Biochemist: How does a nanobody grip a surface where acidic and basic side chains mingle with hydrophobic ones and exposed loop backbone? That is the problem posed by this bacterial nucleotidyl transferase of the AbiEii/AbiGii toxin family.

The target is: MQEEVLAAFFRRERRFFVTGGAALAGFHLHHRRTADLDLFTTSADLDHADEALRAVAQELGGTIENKETAPTFRRRLVKRGKDRVMVDLVVDHTFQVDPEKQVFGDIRVDPPEEILANKLCALLSRSEIRDLVDVFALERAGYSVEDALPRAKRKDGAVTPGSLAWILSEIEIGDDASVPGDIPVPELRAFLQDLISRLGRLAYPTRSDDA

The starting nanobody is: QVQLQESGGGLVQPGGSLRLSCAASGFIFSRSAMYWVRQAPEKGLEWVSTISGEEGTTYYKDSVKGRFTVSRDNAKNTLYLQMNSLKPEDAAQYYCAKQGPFFHGSVEDLKRLRYRGQGTQVTVSS

Co-folded model of the target and the binder:
């Protein structure tokens, strides 16, 4: 049902793009599952998109429930029988380093480089294992955290190698952690430690005997 | 290290005005979106206003539009909230906040607010 909602939505509203975990899972990496759609715009107007989503629900023979309404954020649950899709309509308040979006049919999708920069900013602002999983998956696909740091800093001035290393050092991944994408907990821990070490070397570029 | 310190709260009568300030340090202020959030007694955090970093675009909760004005002085690393025509429902602890790309004022976002100051109290009573 997610694909049907996206296709019908983008026929009606073109000022949005898919980003975050939904873009990675559905378009770029396919590394985990998500039930949610994150639809972002740099426009200040969510009313047209909200009306478009209501029309999508009707086209699909379903219903729509308003879960949250605010000027820069709308959360809507689209239902059809047993199928459910949570849709977030969001005004993106941050600078877009790559304002040109990739297009898959009519669907506009944030490029992996922009998503990685956003994920680095998100790690600094919140401590979600899902964001770390997405960074790990992006690196396995060939996108470098080090290359993304300048982009991330343009979006959030608090991003530095040191600030990220500090925040990541506070993350604890328990043996019973629910890790999206079926990644073994020890593997994610090893990645976390590797990432902290790499960021530490950038923050304090000293000889190895100082480490 | 991100540091935020609010000031300018106080007691005012309904219809009165206050100007809140937030001194920021430890990051490139001019590149960061800044937020005002508030918390009334026995209520959760509530998003009030946003100002973007690069272009200075402003956003407001509907109930404060036309009464509140958010602004920033990037040379002084200071965020402001001018509050006019104050109502009893505006009484709250006010916080300035800094967040990354995925903070947009949802209830879940507010529960995960990492960078905010100690807050400043606004009391509206006759």
């Amino acid at each position: 049902m997610q694909e049907e909602v996206l296709a019908a939505f983008f026929r009606r509203e073109r000022r949005f793009f898919v980003t975050g975990g939904a873009a990675l899972a559905g378009f770029h990496l396919h590394h985990r599952r998500t039930a949610d759609l994150d639809l972002f715009t740099t426009s200040a107007d969510l009313d047209h998109a909200d009306e478009a989503l209501r029309a999508v629900a009707q086209e699909l023979g379903g219903t729509i429930e308003n879960k949250e309404t605010a000027p820069t954020f709308r959360r809507r649950l689209v239902k059809r029988g047993k199928d459910r899709v949570m849709v977030d309509l969001v005004v993106d308040h941050t600078f877009q380093v790559d304002p040109e979006k990739q297009v898959f049919g009519d669907i506009r999708v944030d490029p992996p480089e922009e998503i990685l920069a956003n994920k680095l900013c998100a790690l600094l602002s919140r401590s979600e294992i899902r964001d770390l999983v997405d960074v790990f998956a992006l690196e396995r696909a060939g996108y470098s955290v080090e290359d993304a740091l300048p982009r991330a800093k343009r979006k959030d001035g608090a991003v530095t190698p040191g600030s990220l290393a500090w925040i990541l050092s506070e993350i604890e991944i328990g043996d019973d952690a629910s890790v999206p994408g079926d990644i073994p907990v020890p593997e994610l821990r090893a990645f976390l430690q590797d990432l902290i070490s790499r960021l530490g070397r950038l923050a304090y570029p000293t000889r190895s005997d100082d480490a | 290290q991100v540091q935020l310190q609010e000031s300018g709260g106080g007691l005012v009568q309904p219809g009165g005005s206050l100007r809140l300030s937030c001194a920021a340090s430890g990051f490139i202020f001019s590149r960061s979106a800044m937020y005002w959030v508030r918390q009334a007694p026995e209520k959760g955090l509530e998003w009030v206003s946003t100002i973007s970093g690069e272009e200075g675009t402003t956003y407001y909760k509907d109930s404060v539009k036309g009464r509140f004005t958010v602004s920033r002085d990037n040379a002084k690393n200071t965020l402001y909230l001018q509050m006019n025509s104050l109502k009893p429902e505006d009484a709250a602890q006010y916080y300035c906040a800094k967040q990354g790309p995925f903070f947009h004022g949802s209830v879940e976002d507010l529960k995960r607010l990492r960078y905010r100051g100690q807050g400043t109290q606004v009391t509206v009573s006759s």

Structural biologist: The structures are computer models, and every binding effect is predicted from them, not measured. Numbering runs sequentially along each chain, without an antibody scheme. Each round edits the best binder so far, the parent sequence.

Biochemist: What is the verdict on R31→Q with F103→N: tighter, looser or the same?

Structural biologist: Far looser, by prediction. Binder R31 in CDR1 only grazes the target's K153–G157 stretch, and F103 in CDR3 brushes target H93, yet the variant has no reliable placement. Such light contacts don't explain the loss.

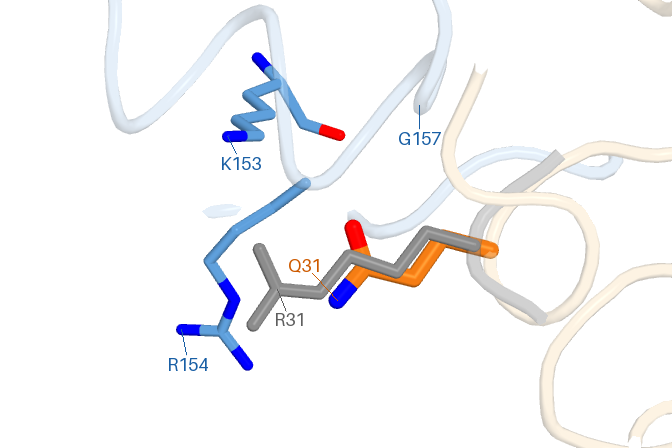
R31→Q beside target K153, R154 and G157, with the old side chain gray, the new one orange and target residues blue. Dashes in these pictures mark polar contacts in a single prediction; the description keeps to bonds found in a majority of the models.

Biochemist: Is binding preserved, improved or reduced following G100→H?

Structural biologist: Greatly improved in the model, so it enters the parent sequence. This CDR3 glycine hydrogen-bonds through its backbone to target S125; histidine rests against S125 and R126, while CDR1 contacts rearrange. Replacing a flexible glycine may steady the loop.

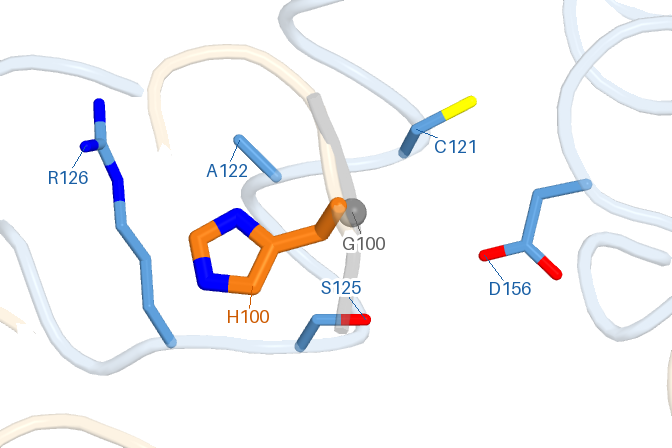
G100→H with target S125 and R126.

Biochemist: Does R112→G compromise recognition?

Structural biologist: Yes, predicted recognition suffers badly. In CDR3, R112 makes a salt bridge with target E128 and a backbone hydrogen bond with S127. The variant finds no dependable pose, probably because glycine removes the charge pairing and loosens the backbone.

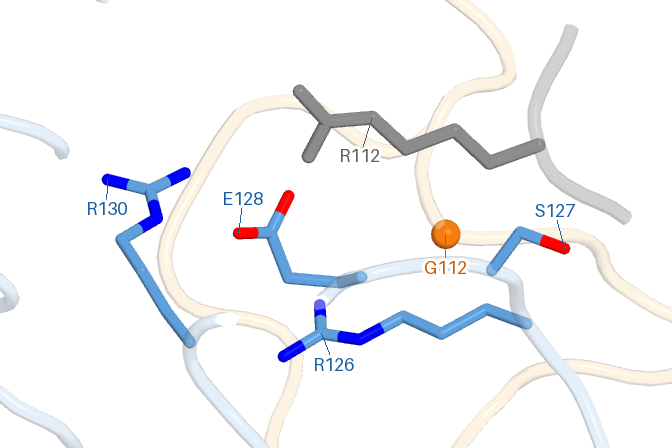
R112→G laid onto the parent's pose, near target S127, E128 and R130.

Biochemist: Does binding survive I28→T, G53→N, E54→R and V107→A intact?

Structural biologist: Yes, it is predicted to improve, and all four carry forward. Binder T28 eases off target G157, N53 and R54 in CDR2 skim target H93 and T94, and A107 loses a backbone bond to target E68. Binder F27 gains packing against target A158, but no single edit can take credit.

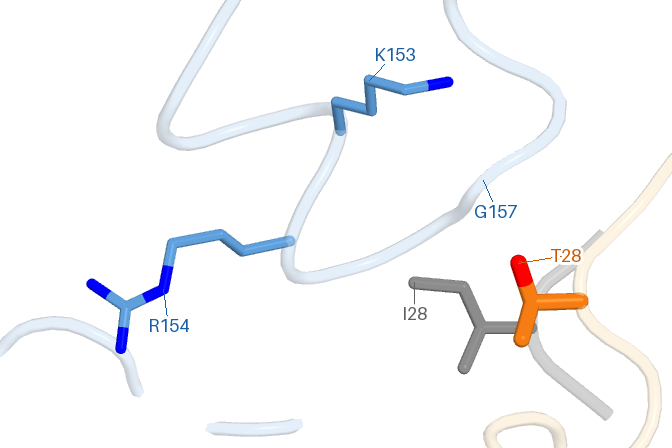
I28→T with target K153, R154 and G157.

Biochemist: Is binding worse or better with P101→I?

Structural biologist: Far worse, as computed. The CDR3 proline nestles against target T94, N118 and C121. Isoleucine trades C121 for A122, and binder K98 loses its hydrogen bond to target S125. The proline ring likely holds a loop shape that suits this spot.

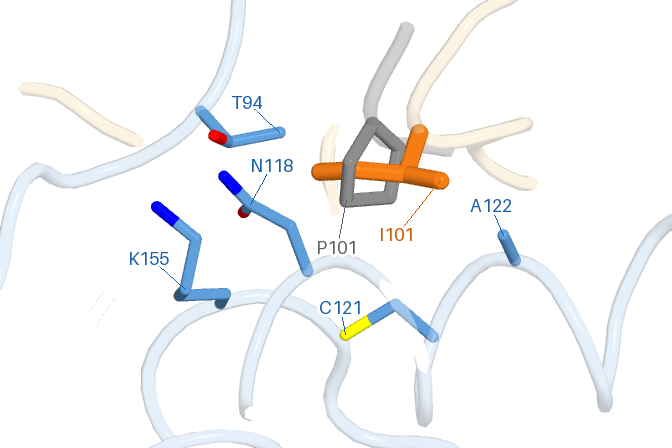
P101→I among target T94, N118, C121 and A122.

Biochemist: And R31→E with P101→L: tighter, looser or the same?

Structural biologist: Looser, the model says. The binder shifts, and although its E31 gains a backbone bond with target G157, L101 keeps none of proline's packing. That fits a need for proline, though both edits could contribute.

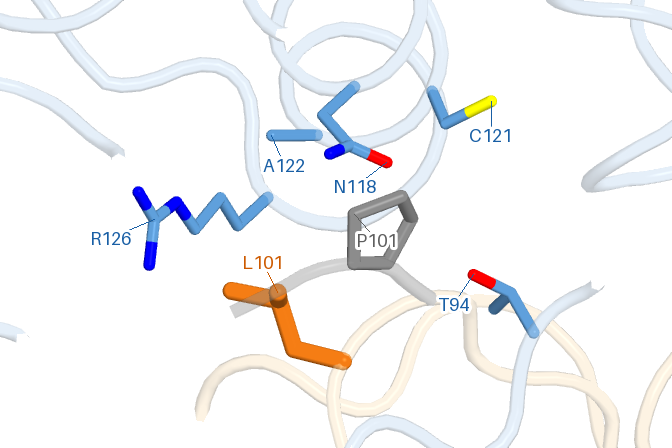
P101→L with target T94, N118 and C121.

Biochemist: Do T28→L, H100→G, F102→G and R112→G preserve, improve or reduce binding?

Structural biologist: They sharply reduce predicted binding, leaving no trustworthy pose. The glycines remove the histidine, the salt bridge to target E128, and the F102 ring that lies among target T19, G20, F40, N118, K119, A122 and R126. The blame can't be apportioned.

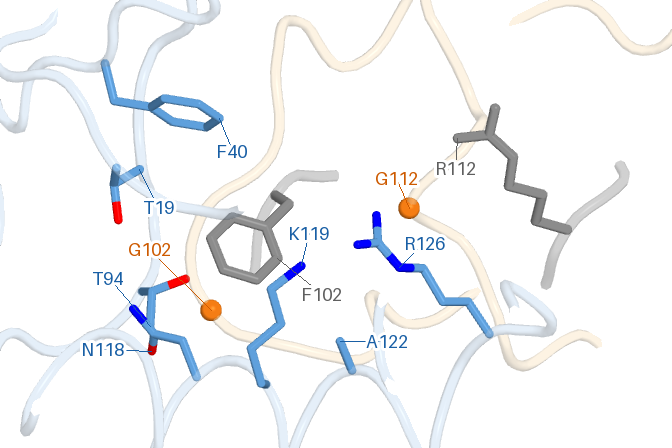
F102→G and R112→G laid onto the parent's pose, with target F40, K119, A122 and R126.

Biochemist: Is recognition compromised by T28→I, R54→E, F103→G and R112→S?

Structural biologist: Yes, modelled recognition weakens. The first two restore starting residues, and binder position 103 still only brushes target V90. Binder S112 keeps the backbone bond with target S127 and touches E128 but cannot pair with its charge, a plausible cost that this round doesn't isolate.

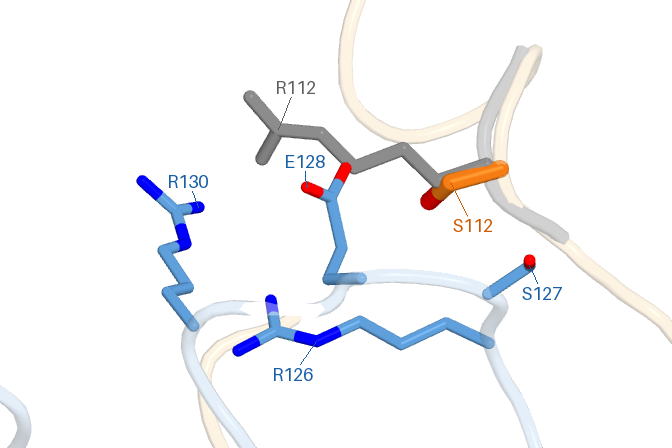
R112→S with target S127, E128 and R130.

Biochemist: Does binding come through R31→S, K98→D, F103→N and R112→Y intact?

Structural biologist: No, it is expected to weaken greatly. Binder K98 forms a salt bridge with target D156, so aspartate there sets acid against acid, while Y112 gives up the bridge to target E128. The pose moves, and new hydrogen bonds from binder N103 to target A122 and R126 apparently cannot compensate.

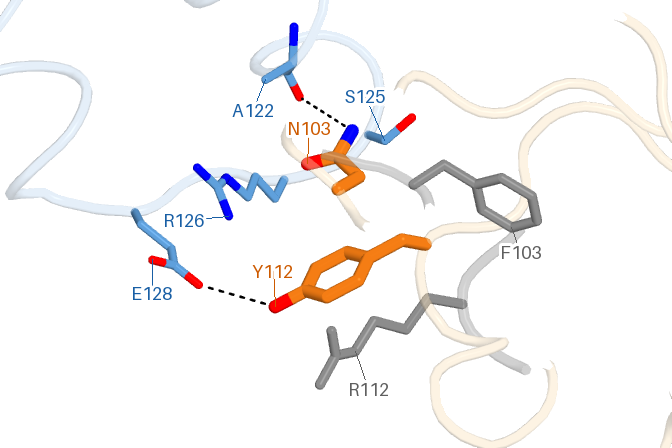
R112→Y and F103→N near target A122, R126 and E128, with the old binder laid onto the new pose.

Biochemist: Worse or better with F27→V, G105→M, R112→N and R114→M?

Structural biologist: Much worse in the prediction, with no convincing placement. Binder R114 hydrogen-bonds to the backbone of target L123, S125 and R126 and lies against I167. Methionine cannot supply its side-chain hydrogen bonds, but R112 goes too, so the cause may be shared.

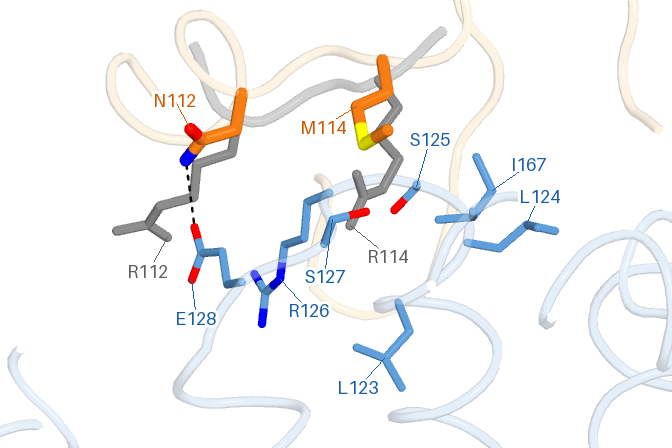
R114→M and R112→N along target L123–E128 and I167.

Biochemist: Your verdict on E55→D with H104→K?

Structural biologist: Tighter, as modelled, and both join the parent sequence. The CDR3 lysine keeps histidine's packing against target F73 and V90 and adds salt bridges to D38 and D88, despite nearby R75. Binder position 55 makes no lasting contact either way, so lysine is the likelier contributor, though it isn't tested alone.

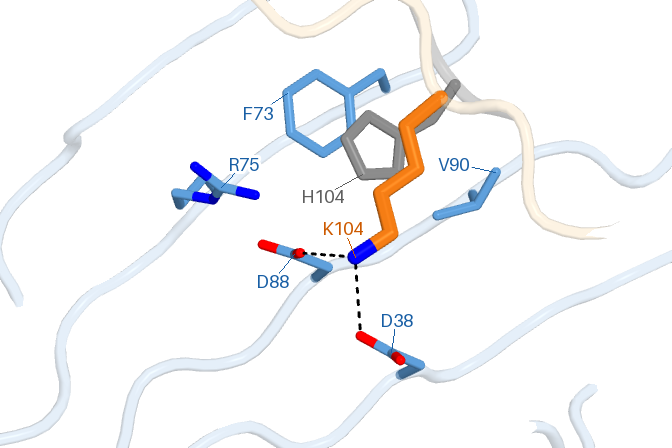
H104→K with target D38, F73, R75, D88 and V90.

Biochemist: Is binding preserved, improved or reduced following P101→L alone?

Structural biologist: Predicted binding is reduced. Leucine reaches target D92 and keeps N118 but leaves T94 and C121. As with isoleucine, binder A33, Y59 and K98 lose contacts, suggesting that proline helps seat the wider interface.

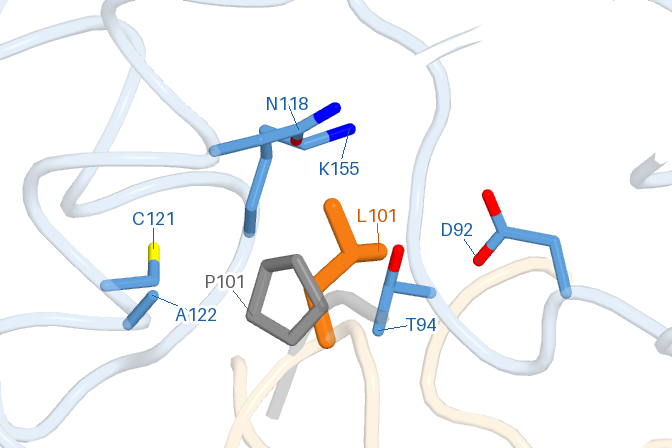
P101→L with target D92, T94, N118 and C121.

Biochemist: Does G26→A compromise recognition?

Structural biologist: No, computed recognition is essentially unaffected. Either residue at this CDR1 position just grazes target A158, so a methyl group seems to matter little. The parent sequence stays.

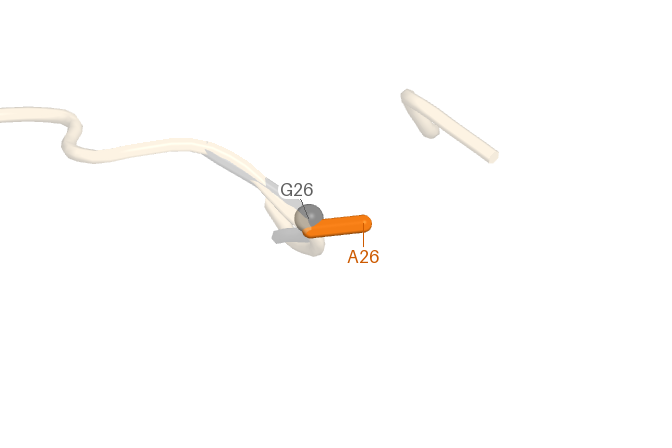
G26→A, with no target residue close enough to be drawn.

Biochemist: Does binding survive T50→S and F102→D intact?

Structural biologist: No, it weakens in the model. Binder D102 forms salt bridges with target K119 and R126, but sits near target D131 and sheds most of the ring's packing. In CDR2, S50 also loses threonine's packing against target H93. The new charge pairs seem not to repay those losses.

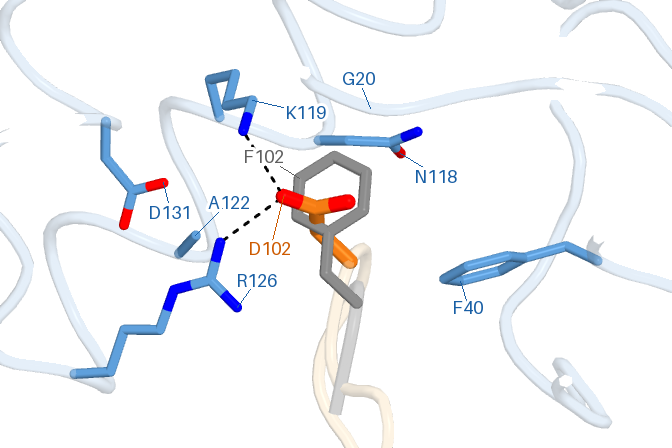
F102→D with target K119, R126 and D131.

Biochemist: Is binding worse or better with S52→R?

Structural biologist: Neither; the prediction is about level, and the edit isn't kept. The CDR2 serine hardly reaches target H93, whereas arginine packs against it and hydrogen-bonds to both H93 and the T42 backbone. Immobilizing and desolvating a long, charged side chain may offset that gain.

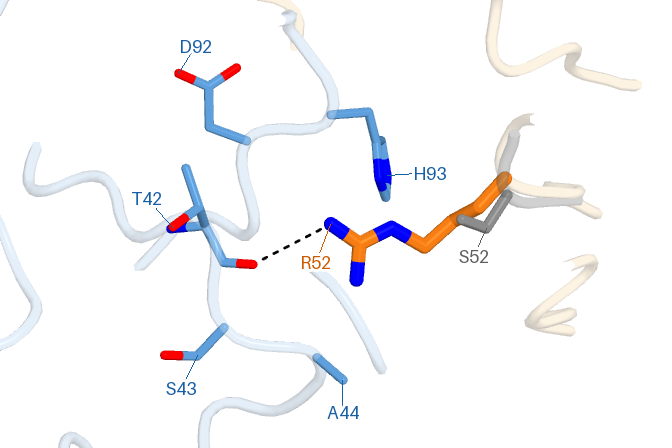
S52→R with target T42 and H93.

Biochemist: Tighter, looser or the same with H100→T?

Structural biologist: About the same, by prediction, so histidine stays. Threonine only skims target S125, R126 and their neighbours, which suggests that histidine's advantage over glycine owes more to restraining the backbone than to its ring.

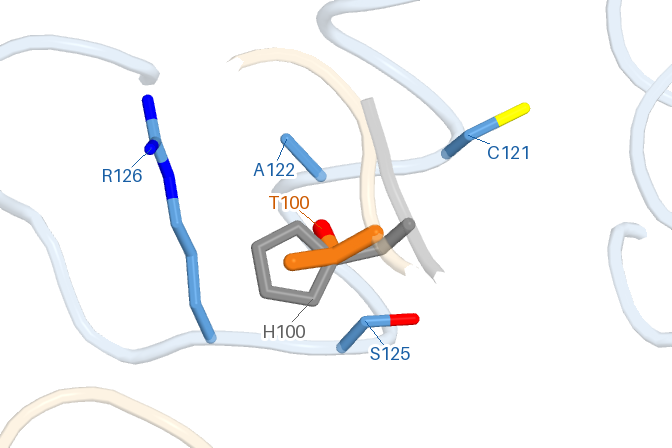
H100→T with target C121, A122, S125 and R126.

Biochemist: Which design is best overall?

Structural biologist: The one carrying I28→T, G53→N, E54→R, E55→D, G100→H, H104→K and V107→A. It is predicted to bind far better than the start, with a confidently modelled interface.

Its sequence is: QVQLQESGGGLVQPGGSLRLSCAASGFTFSRSAMYWVRQAPEKGLEWVSTISNRDGTTYYKDSVKGRFTVSRDNAKNTLYLQMNSLKPEDAAQYYCAKQHPFFKGSAEDLKRLRYRGQGTQVTVSS

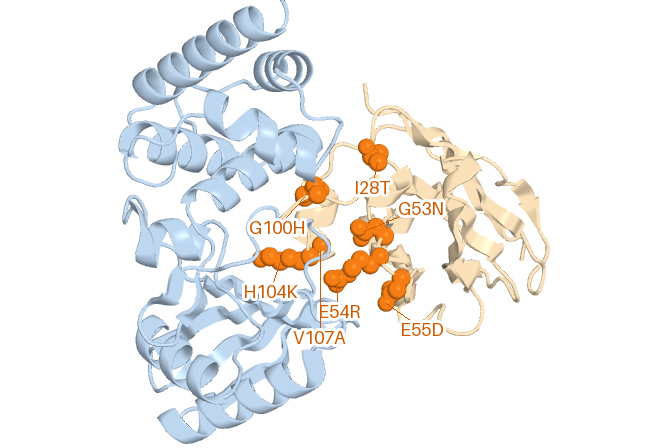
The whole final complex, target pale blue and binder pale orange, with side chains that differ from the start as orange spheres.

Biochemist: So what does this target want from a binder?

Structural biologist: The predictions favor an interface carried by CDR3. For shape, they favor histidine or threonine over glycine at binder position 100, proline at 101, and probably an aromatic ring at 102. For charge, they favor binder R112 facing target E128 and, judging from combined edits, K98 facing target D156, K104 reaching target D38 and D88, and R114 bonding to the target's backbone. Binder A33, W47, T50 and Y59 add packing around target H93 and P71, while binder positions 26 and 52 tolerate the edits tried.

They disfavor glycine at 100 or 112, branched hydrophobic side chains at 101 and, less certainly, acids at 98 or 102. Extra polar contacts are not in themselves expected to tighten binding, least of all when packing or loop shape is lost to make them.